The target is the trehalose-6-phosphate phosphatase-related protein of Thermoplasma acidophilum.

Target sequence: MIFLDYDGTLVPIIMNPEESYADAGLLSLISDLKERFDTYIVTGRSPEEISRFLPLDINMICYHGACSKINGQIVYNNGSDRFLGVFDRIYEDTRSWVSDFPGLRIYRKNLAVLYHLGLMGADMKPKLRSRIEEIARIFGVETYYGKMIIELRVPGVNKGSAIRSVRGERPAIIAGDDATDEAAFEANDDALTIKVGEGETHAKFHVADYIEMRKILKFIEMLGVQKKQ

Starting minibinder: KEERVRQYKEKDKKKYGDKGEEMKSKWAEFVDIVFNDDSSDADEARAIKLFGELTQLNKEILQ

This is the structural model for those sequences.
């Protein structure tokens, strides 16, 4: 089985999170790979976002494990569907903050609210962070701190337990680039774990970037062709 | 911060020992072949063998 993070693992990290489209080479690679191996995208993004960026019929673990799309069917994990109305209310209570914080962008998702700080002046960031943390406390949701984002998300989920729930004891390759992927590596240390990019990691193996990761996946796809022969 | 990073590296070395070093060495050779656009059929056969050995070492390191 193969479990792949998307952002920073298969595509570069970009300033505009709404433009992380797969190129033709990636589409071809993943299309070929999924015909040979059980292949999952494992991401903090929604199923709708991944379906738009990577328009393939592919299994997904989304919202850091809160929701999956398996054989075209949406499954809410660990009762996460109880939070659907919570994130609607968070969005309604905070959407006016774009007027208070120049450069702030807010993205509402079914199981998350994402606050993008990348265009904000540094002096405004501590005040926004404090407001987001108060909202998280009031609504009983979890705060995630990314490179240019703060995301409110379903509490008590992680990529590692979601991957383990899908794979059980089956052999797997797991690749990712950030702190949420470290949880996947730790919880699945029997798997072939690959860190993409720089930094300390619990993964056993390392590649420099998404380009090298794609070359590894092309080799793995080739093994699946030879195995059938 | 740096002390925690150093402790992780020491812990990994202590946990995995000589098999950990063998895995790193085989991974380095494997990726050198895979990332080389001019790989021969013999290089490809070597990469396939290395990947099988890496998979086996991965199972053994957790026993």
């Amino acid at each position: 089985m193969i479990f792949l993070d998307y952002d920073g693992t298969l595509v570069p990290i970009i300033m505009n999170p709404e433009e992380s489209y797969a190129d033709a080479g990636l589409l071809s690679l993943i299309s070929d790979l999924k015909e040979r191996f059980d292949t999952y995208i494992v991401t903090g993004r929604s199923p709708e976002e991944i379906s738009r960026f990577l328009p393939l019929d592919i299994n997904m673990i989304c919202y850091h494990g809160a929701c999956s799309k398996i054989n075209g069917q949406i499954v809410y994990n660990n009762g996460s569907d109880r939070f659907l109305g919570v994130f609607d209310r968070i969005y309604e209570d905070t959407r006016s903050w774009v007027s208070d914080f120049p450069g702030l962008r807010i993205y509402r998702k079914n199981l998350a609210v994402l606050y993008h700080l990348g265009l904000m002046g540094a002096d405004m960031k501590p005040k926004l962070r404090s407001r987001i943390e108060e909202i998280a406390r009031i609504f009983g949701v979890e705060t995630y701190y990314g490179k240019m984002i703060i995301e409110l998300r379903v509490p008590g989920v992680n990529k590692g337990s979601a991957i383990r729930s899908v794979r059980g004891e089956r052999p797997a390759i797991i690749a990712g680039d950030d702190a949420t992927d470290e949880a996947a590596f730790e919880a699945n240390d029997d798997a072939l774990t690959i860190k993409v990019g720089e930094g300390e990691t619990h993964a056993k193996f390392h590649v420099a970037d998404y380009i090298e990761m794609r070359k590894i996946l092309k080799f793995i796809e080739m093994l699946g062709v030879q195995k059938k022969q | 911060k740096e002390e925690r990073v150093r402790q992780y590296k020491e812990k990994d070395k202590k946990k995995y020992g000589d098999k950990g070093e063998e895995m790193k060495s085989k991974w380095a050779e494997f990726v050198d072949i895979v990332f080389n656009d001019d790989s021969s059929d013999a290089d490809e056969a070597r990469a396939i063998k290395l990947f099988g050995e890496l998979t086996q070492l991965n199972k053994e390191i957790l026993q």

All structures and outcomes here are computed predictions, not measurements.

## K9N and E44V

Binder Lys9 has no steady contact, while Glu44 rests on target Met222. What do K9N and E44V change?

Prediction: The pair is tolerated, and the baseline stays. Binder Asn9 has no steady partner either, and Val44 only grazes target Phe219.

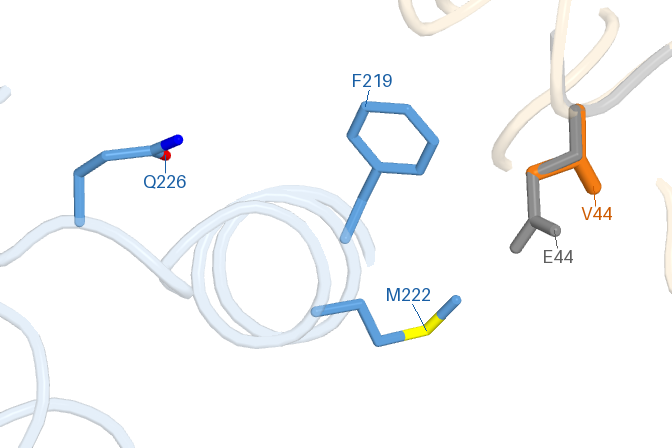
E44V near target Phe219, Met222 and Gln226, with the old side chain gray, the new orange and target residues blue. Dashes in these pictures mark polar contacts in a single prediction; the text counts only contacts that most of the models share.

## F35K and N58Y

Binder Phe35 touches target Glu212, Lys215 and Ile216; binder Asn58 hydrogen-bonds to target Lys204 and the Asp190 backbone. How do F35K and N58Y fare?

Prediction: The mutant comes out far behind. Lys35 forms a salt bridge with target Glu212, and Tyr58 bonds to the target backbone, but this apparently cannot offset their lost contacts with target Ile216 and Lys204.

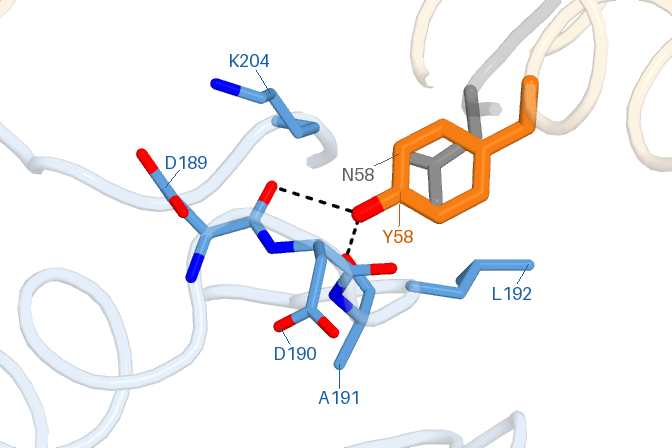
N58Y beside target Asp189, Asp190, Ala191, Leu192 and Lys204.

## W27S and N58I

Binder Trp27 lies against target Ile194, Phe205 and Ile216 and bonds to the His206 backbone. What if W27S accompanies N58I, which replaces the hydrogen-bonding asparagine?

Prediction: The calculation strongly disfavors this mutant and cannot place it reliably. Losing both a large ring and a polar anchor is the likely cause.

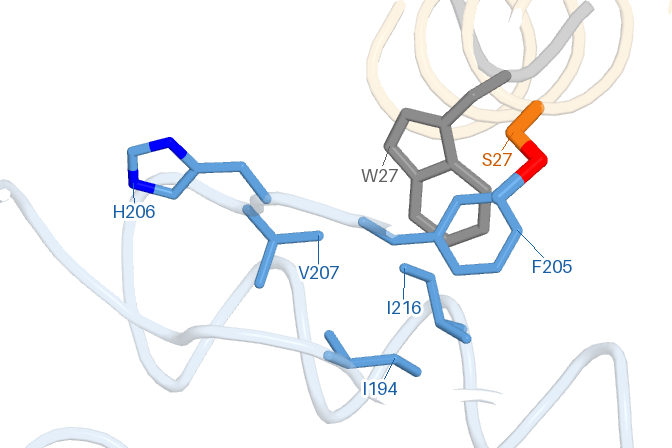
W27S near target Ile194, Phe205, His206 and Ile216.

## M23D and W27H

Binder Met23 touches target Lys204 and Phe205, one helical turn from the tryptophan. Can M23D and W27H serve this patch?

Prediction: Predicted affinity falls sharply, with no dependable pose. A carboxylate and a smaller, polar ring probably suit this largely nonpolar surface poorly.

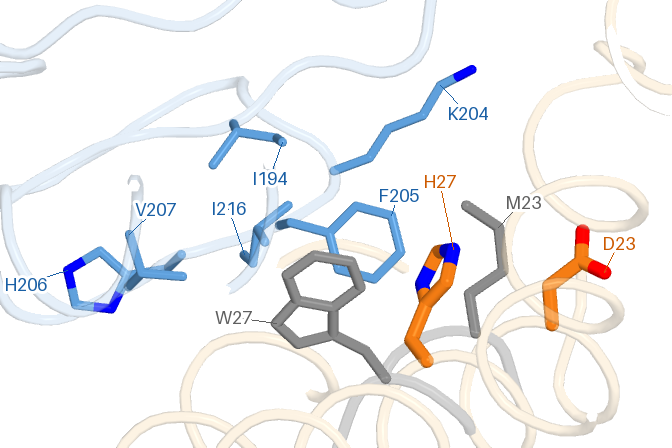
W27H and M23D near target Ile194, Lys204 and Phe205.

## F30V and I48Y

Binder Phe30 and Ile48 share target Phe219, with Ile48 also reaching target Leu223. What follows from F30V and I48Y?

Prediction: The mutant comes out behind. Val30 keeps its partner and Tyr48 adds target Met222 and Gln226, but binder Phe51 leaves target Leu192. Redistributing bulk may unsettle the packing.

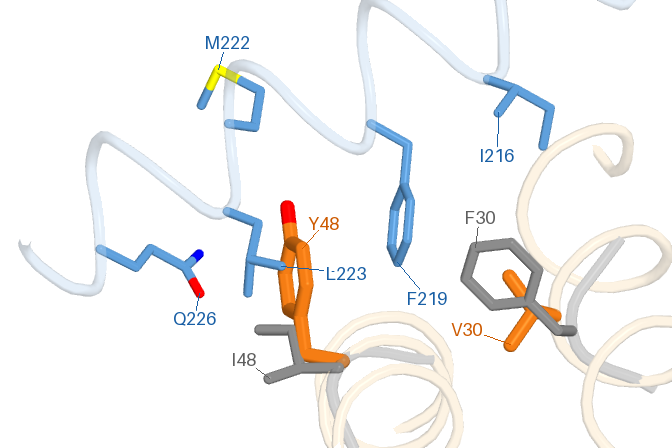
I48Y and F30V near target Phe219, Met222, Leu223 and Gln226.

## W27F and F35V

Binder Trp27 and Phe35 both reach target Ile216 from the second helix. What happens when W27F and F35V shrink them?

Prediction: Modelled affinity holds about level, and the baseline stays. Phe27 loses the hydrogen bond but covers target Ile194, Phe205 and Val207, while binder Phe30 picks up target Ile216, perhaps compensating.

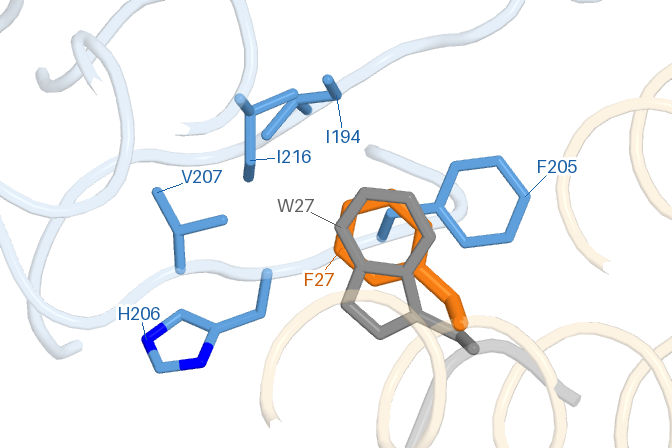
W27F near target Ile194, Phe205, His206 and Val207.

## V34M and A47N

Binder Val34 sits against target Lys215, Ile216 and Phe219, and binder Ala47 meets the same ring. How are V34M and A47N received?

Prediction: They are severely damaging in the calculation, leaving the pose uncertain. Larger side chains may crowd this spot, or the new amide may lack polar partners.

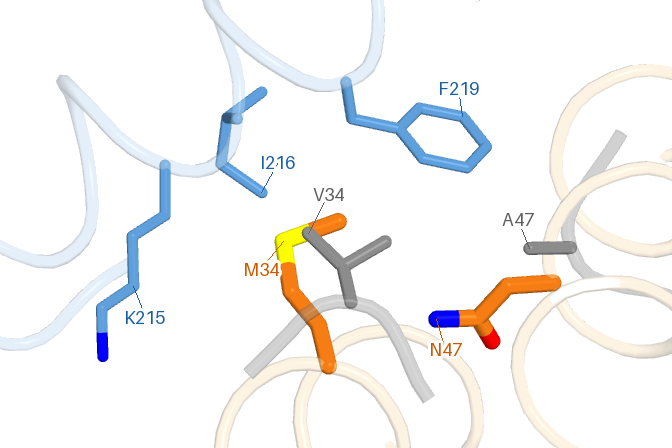
V34M and A47N near target Lys215, Ile216 and Phe219.

## F35Q and L54K

Binder Phe35 lies along the target helix bearing Glu212, and binder Leu54 touches target Phe205. What of F35Q with L54K?

Prediction: The mutant falls far behind and has no reliable placement. Burying a charge beside target Phe205 could be costly, though neither edit is tested alone.

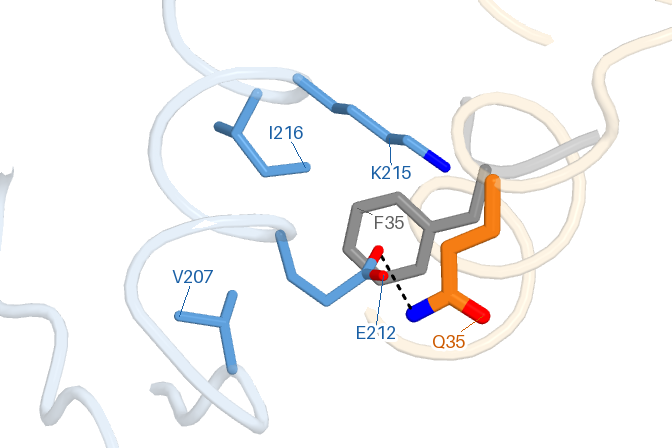
F35Q near target Val207, Glu212, Lys215 and Ile216.

## F35V and L62H

Binder Leu62 rests on target Asp189 and Asp190. What does L62H do alongside F35V, which trims the ring facing target Lys215?

Prediction: The mutant comes out ahead and becomes the baseline. His62 hydrogen-bonds to the target's Asp189 backbone, and the Val35 backbone bonds to target Lys215. Histidine plausibly suits the acidic loop better than leucine, but the gain belongs to the pair.

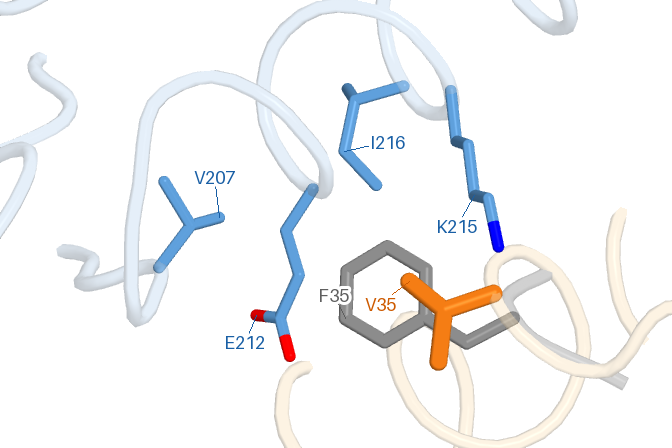
F35V near target Val207, Glu212, Lys215 and Ile216.

## Y8D and W27F

Binder Tyr8 now touches target Glu186 and His202, while Trp27 covers target Ile194 and Phe205. Where do Y8D and W27F lead?

Prediction: The result is roughly a tie, so neither is kept. Asp8 merely brushes target His206. Phe27 again adds target Val207, suggesting that a smaller aromatic ring can suffice.

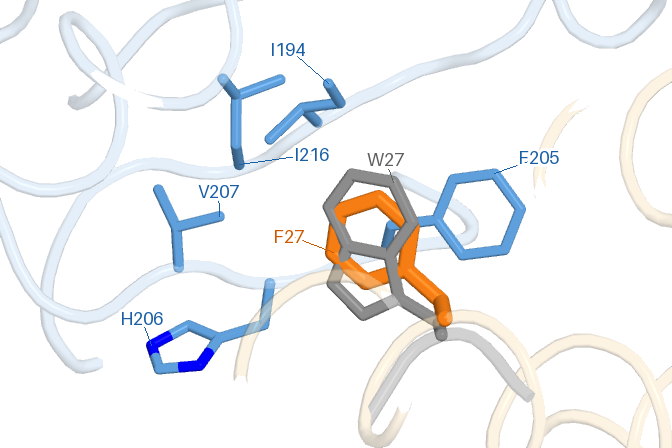
W27F beside target Ile194, Phe205 and Val207.

## V35A and N58D

Binder Val35 touches target Glu212 and Lys215; binder Asn58 contacts target Asp190, Leu192 and Lys204. How do V35A and N58D compare?

Prediction: Computed affinity falls. Asp58 forms a salt bridge with target Lys204 but loses its other contacts, and Ala35 packs less. Aspartate lacks asparagine's hydrogen-bond donor, which may matter beside the target backbone.

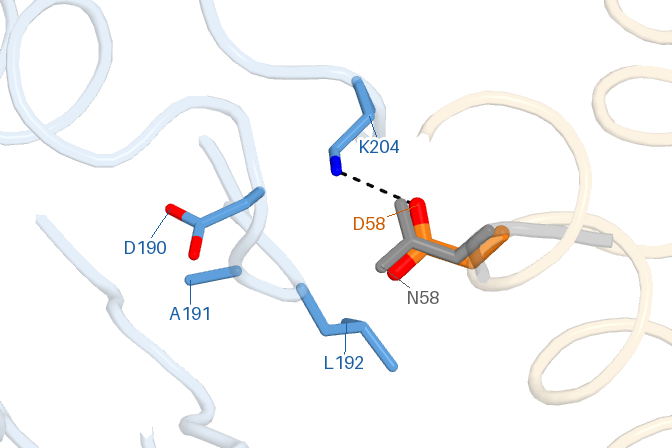
N58D near target Asp190, Ala191, Leu192 and Lys204.

## K15Y and Y16R

In the binder's first helix, Lys15 pairs with target Asp189 and Tyr16 leans on target Lys204. What do K15Y and Y16R bring?

Prediction: The edits are tolerated but not carried forward. Neither new residue holds a steady contact, yet binder Lys11 takes over the salt bridge, possibly cushioning the loss.

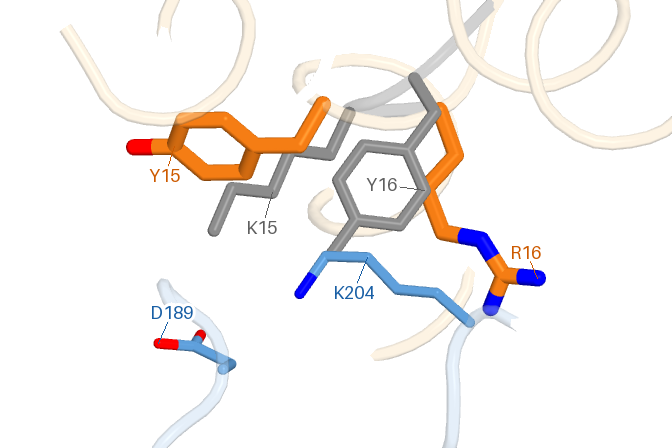
Y16R and K15Y near target Asp189 and Lys204.

## E44M and L54I

Binder Glu44 now skims target Phe219, Met222 and Gln226, while Leu54 meets target Phe205. What comes of E44M and L54I?

Prediction: The calculation favors the pair, which joins the baseline. Met44 and binder Phe51 both settle against target Phe219, and Ile54 retains target Phe205. Fuller nonpolar cover of the target helix probably helps.

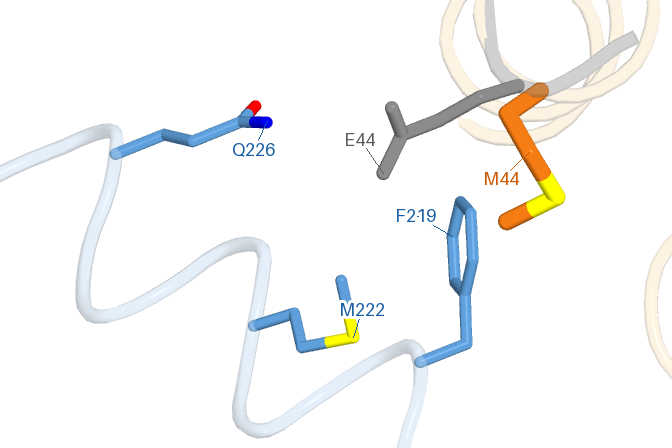
E44M near target Phe219, Met222 and Gln226.

## M23W and T55I

Binder Met23 contacts target Lys204 and Phe205, whereas Thr55 hardly reaches target Leu192. What does the added bulk of M23W and T55I do?

Prediction: The mutant is disfavored. Both positions keep their partners, but hydrogen bonds from binder Tyr16 to target Asp189 and binder His62 to target Lys204 disappear. The larger ring may displace its neighbors.

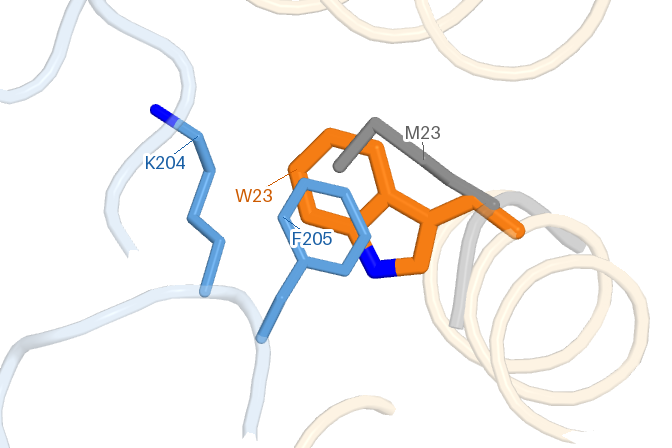
M23W beside target Lys204 and Phe205.

## F51D and H62I

Binder Phe51 sits among target Leu192, Phe219 and Leu223; binder His62 bonds to target Asp189 and Lys204. How do F51D and H62I fare?

Prediction: Expected affinity falls steeply, and no trustworthy pose emerges. A charge in that hydrophobic patch is probably costly, and isoleucine cannot make histidine's side-chain hydrogen bonds.

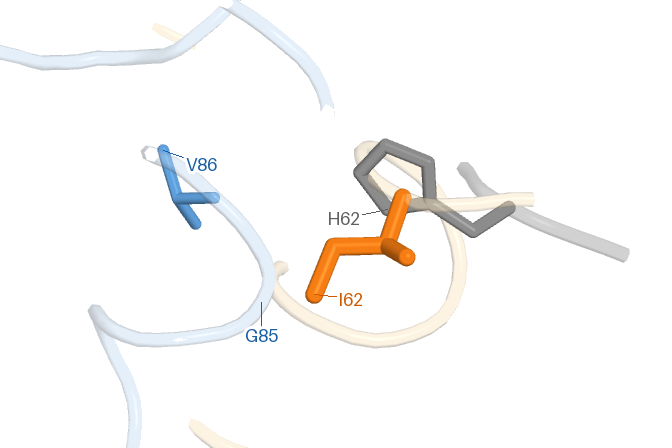
H62I with target Gly85 and Val86, the old binder laid onto the new pose.

## M23I and W27F

Binder Met23 and Trp27 share target Phe205, and the methionine also touches target Lys204. What happens with M23I and W27F?

Prediction: The mutant comes out slightly behind. Phe27 packs as in earlier mutants, but Ile23 loses target Lys204. Since W27F is tolerated in other pairings, the branched isoleucine is the likelier cause.

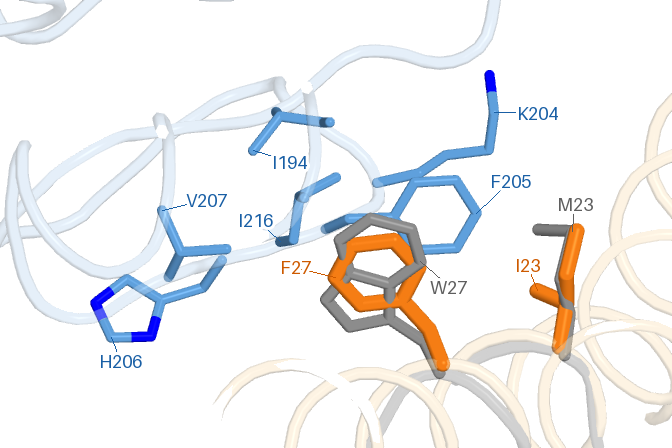
W27F and M23I near target Ile194, Lys204, Phe205 and Val207.

## F30M and H62R

Binder Phe30 covers target Ile216 and Phe219, and binder His62 holds the target's acidic loop. What is the effect of F30M and H62R?

Prediction: Computed affinity hardly moves, and the baseline stands. Met30 keeps target Phe219, while Arg62 finds no lasting partner. Binder Trp27 and Val31 take up target Ile216, which may offset the losses.

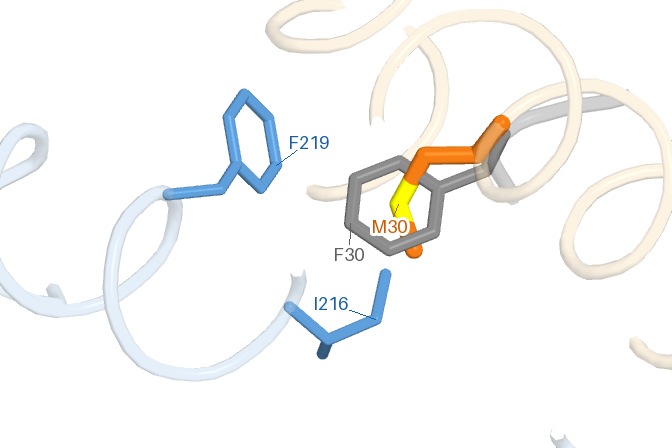
F30M beside target Ile216 and Phe219.

## K24V and I48T

Binder Lys24 lies against target Lys204, and binder Ile48 against target Phe219 and Leu223. Where do K24V and I48T leave the design?

Prediction: The pair is advantageous in the calculation and enters the baseline. Val24 only brushes target Lys204 and Phe205, Thr48 keeps target Leu223, and binder Tyr8 gains target Lys204 and Phe205. Relief of repulsion between the lysines may contribute.

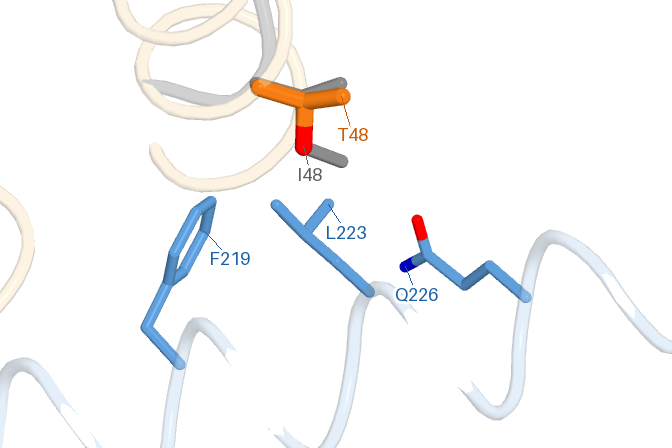
I48T near target Phe219, Leu223 and Gln226.

## D41E and F51Y

Binder Asp41 has no steady partner, and Phe51 now touches target Leu192 and Leu223. What do D41E and F51Y change?

Prediction: The mutant draws about level and is not adopted. Glu41 stays unengaged, while Tyr51 keeps both contacts and adds target Ile220, suggesting that either ring fits.

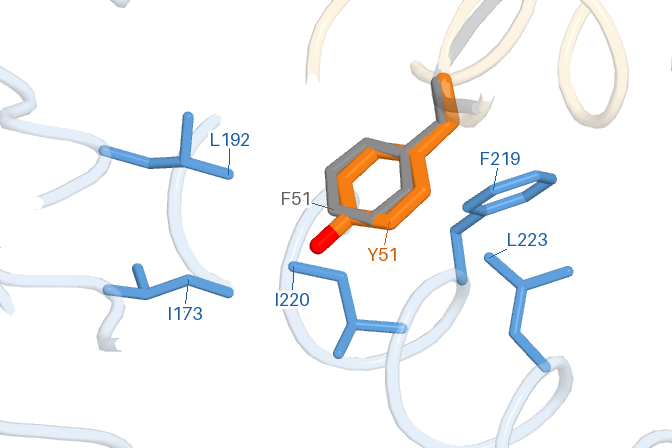
F51Y near target Leu192, Ile220 and Leu223.

## What the predictions favor

The best design carries K24V, F35V, E44M, I48T, L54I and L62H. It comes out far ahead of the start in the prediction, with a confidently modelled interface.

Final sequence: KEERVRQYKEKDKKKYGDKGEEMVSKWAEFVDIVVNDDSSDADMARATKLFGEITQLNKEIHQ

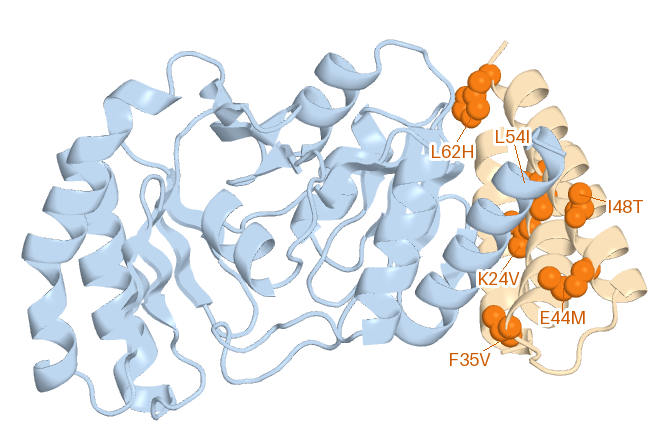
The final complex, with the target pale blue, the binder pale orange and side chains that differ from the start as orange spheres.

The predictions favor a hydrophobic core built from the binder's second and third helices. An aromatic residue at binder position 27 covers target Ile194 and Phe205, and another at 51 covers target Leu192 and Leu223. Binder Met23 and Ile54 flank target Phe205, while nonpolar side chains at binder positions 30 and 44, with compact ones at 34 and 47, surround target Phe219. Valine suffices at binder position 35.

At the polar edge, they favor binder Asn58 and His62 for hydrogen bonds around target Asp189, Asp190 and Lys204, although position 62 and the first helix appear more forgiving.

Because the edits come in pairs, individual preferences remain inferences. The calculations argue against charges in the core, small or polar replacements at binder position 27, extra bulk at 23, 34 or 47, and replacing the binder's Asn58.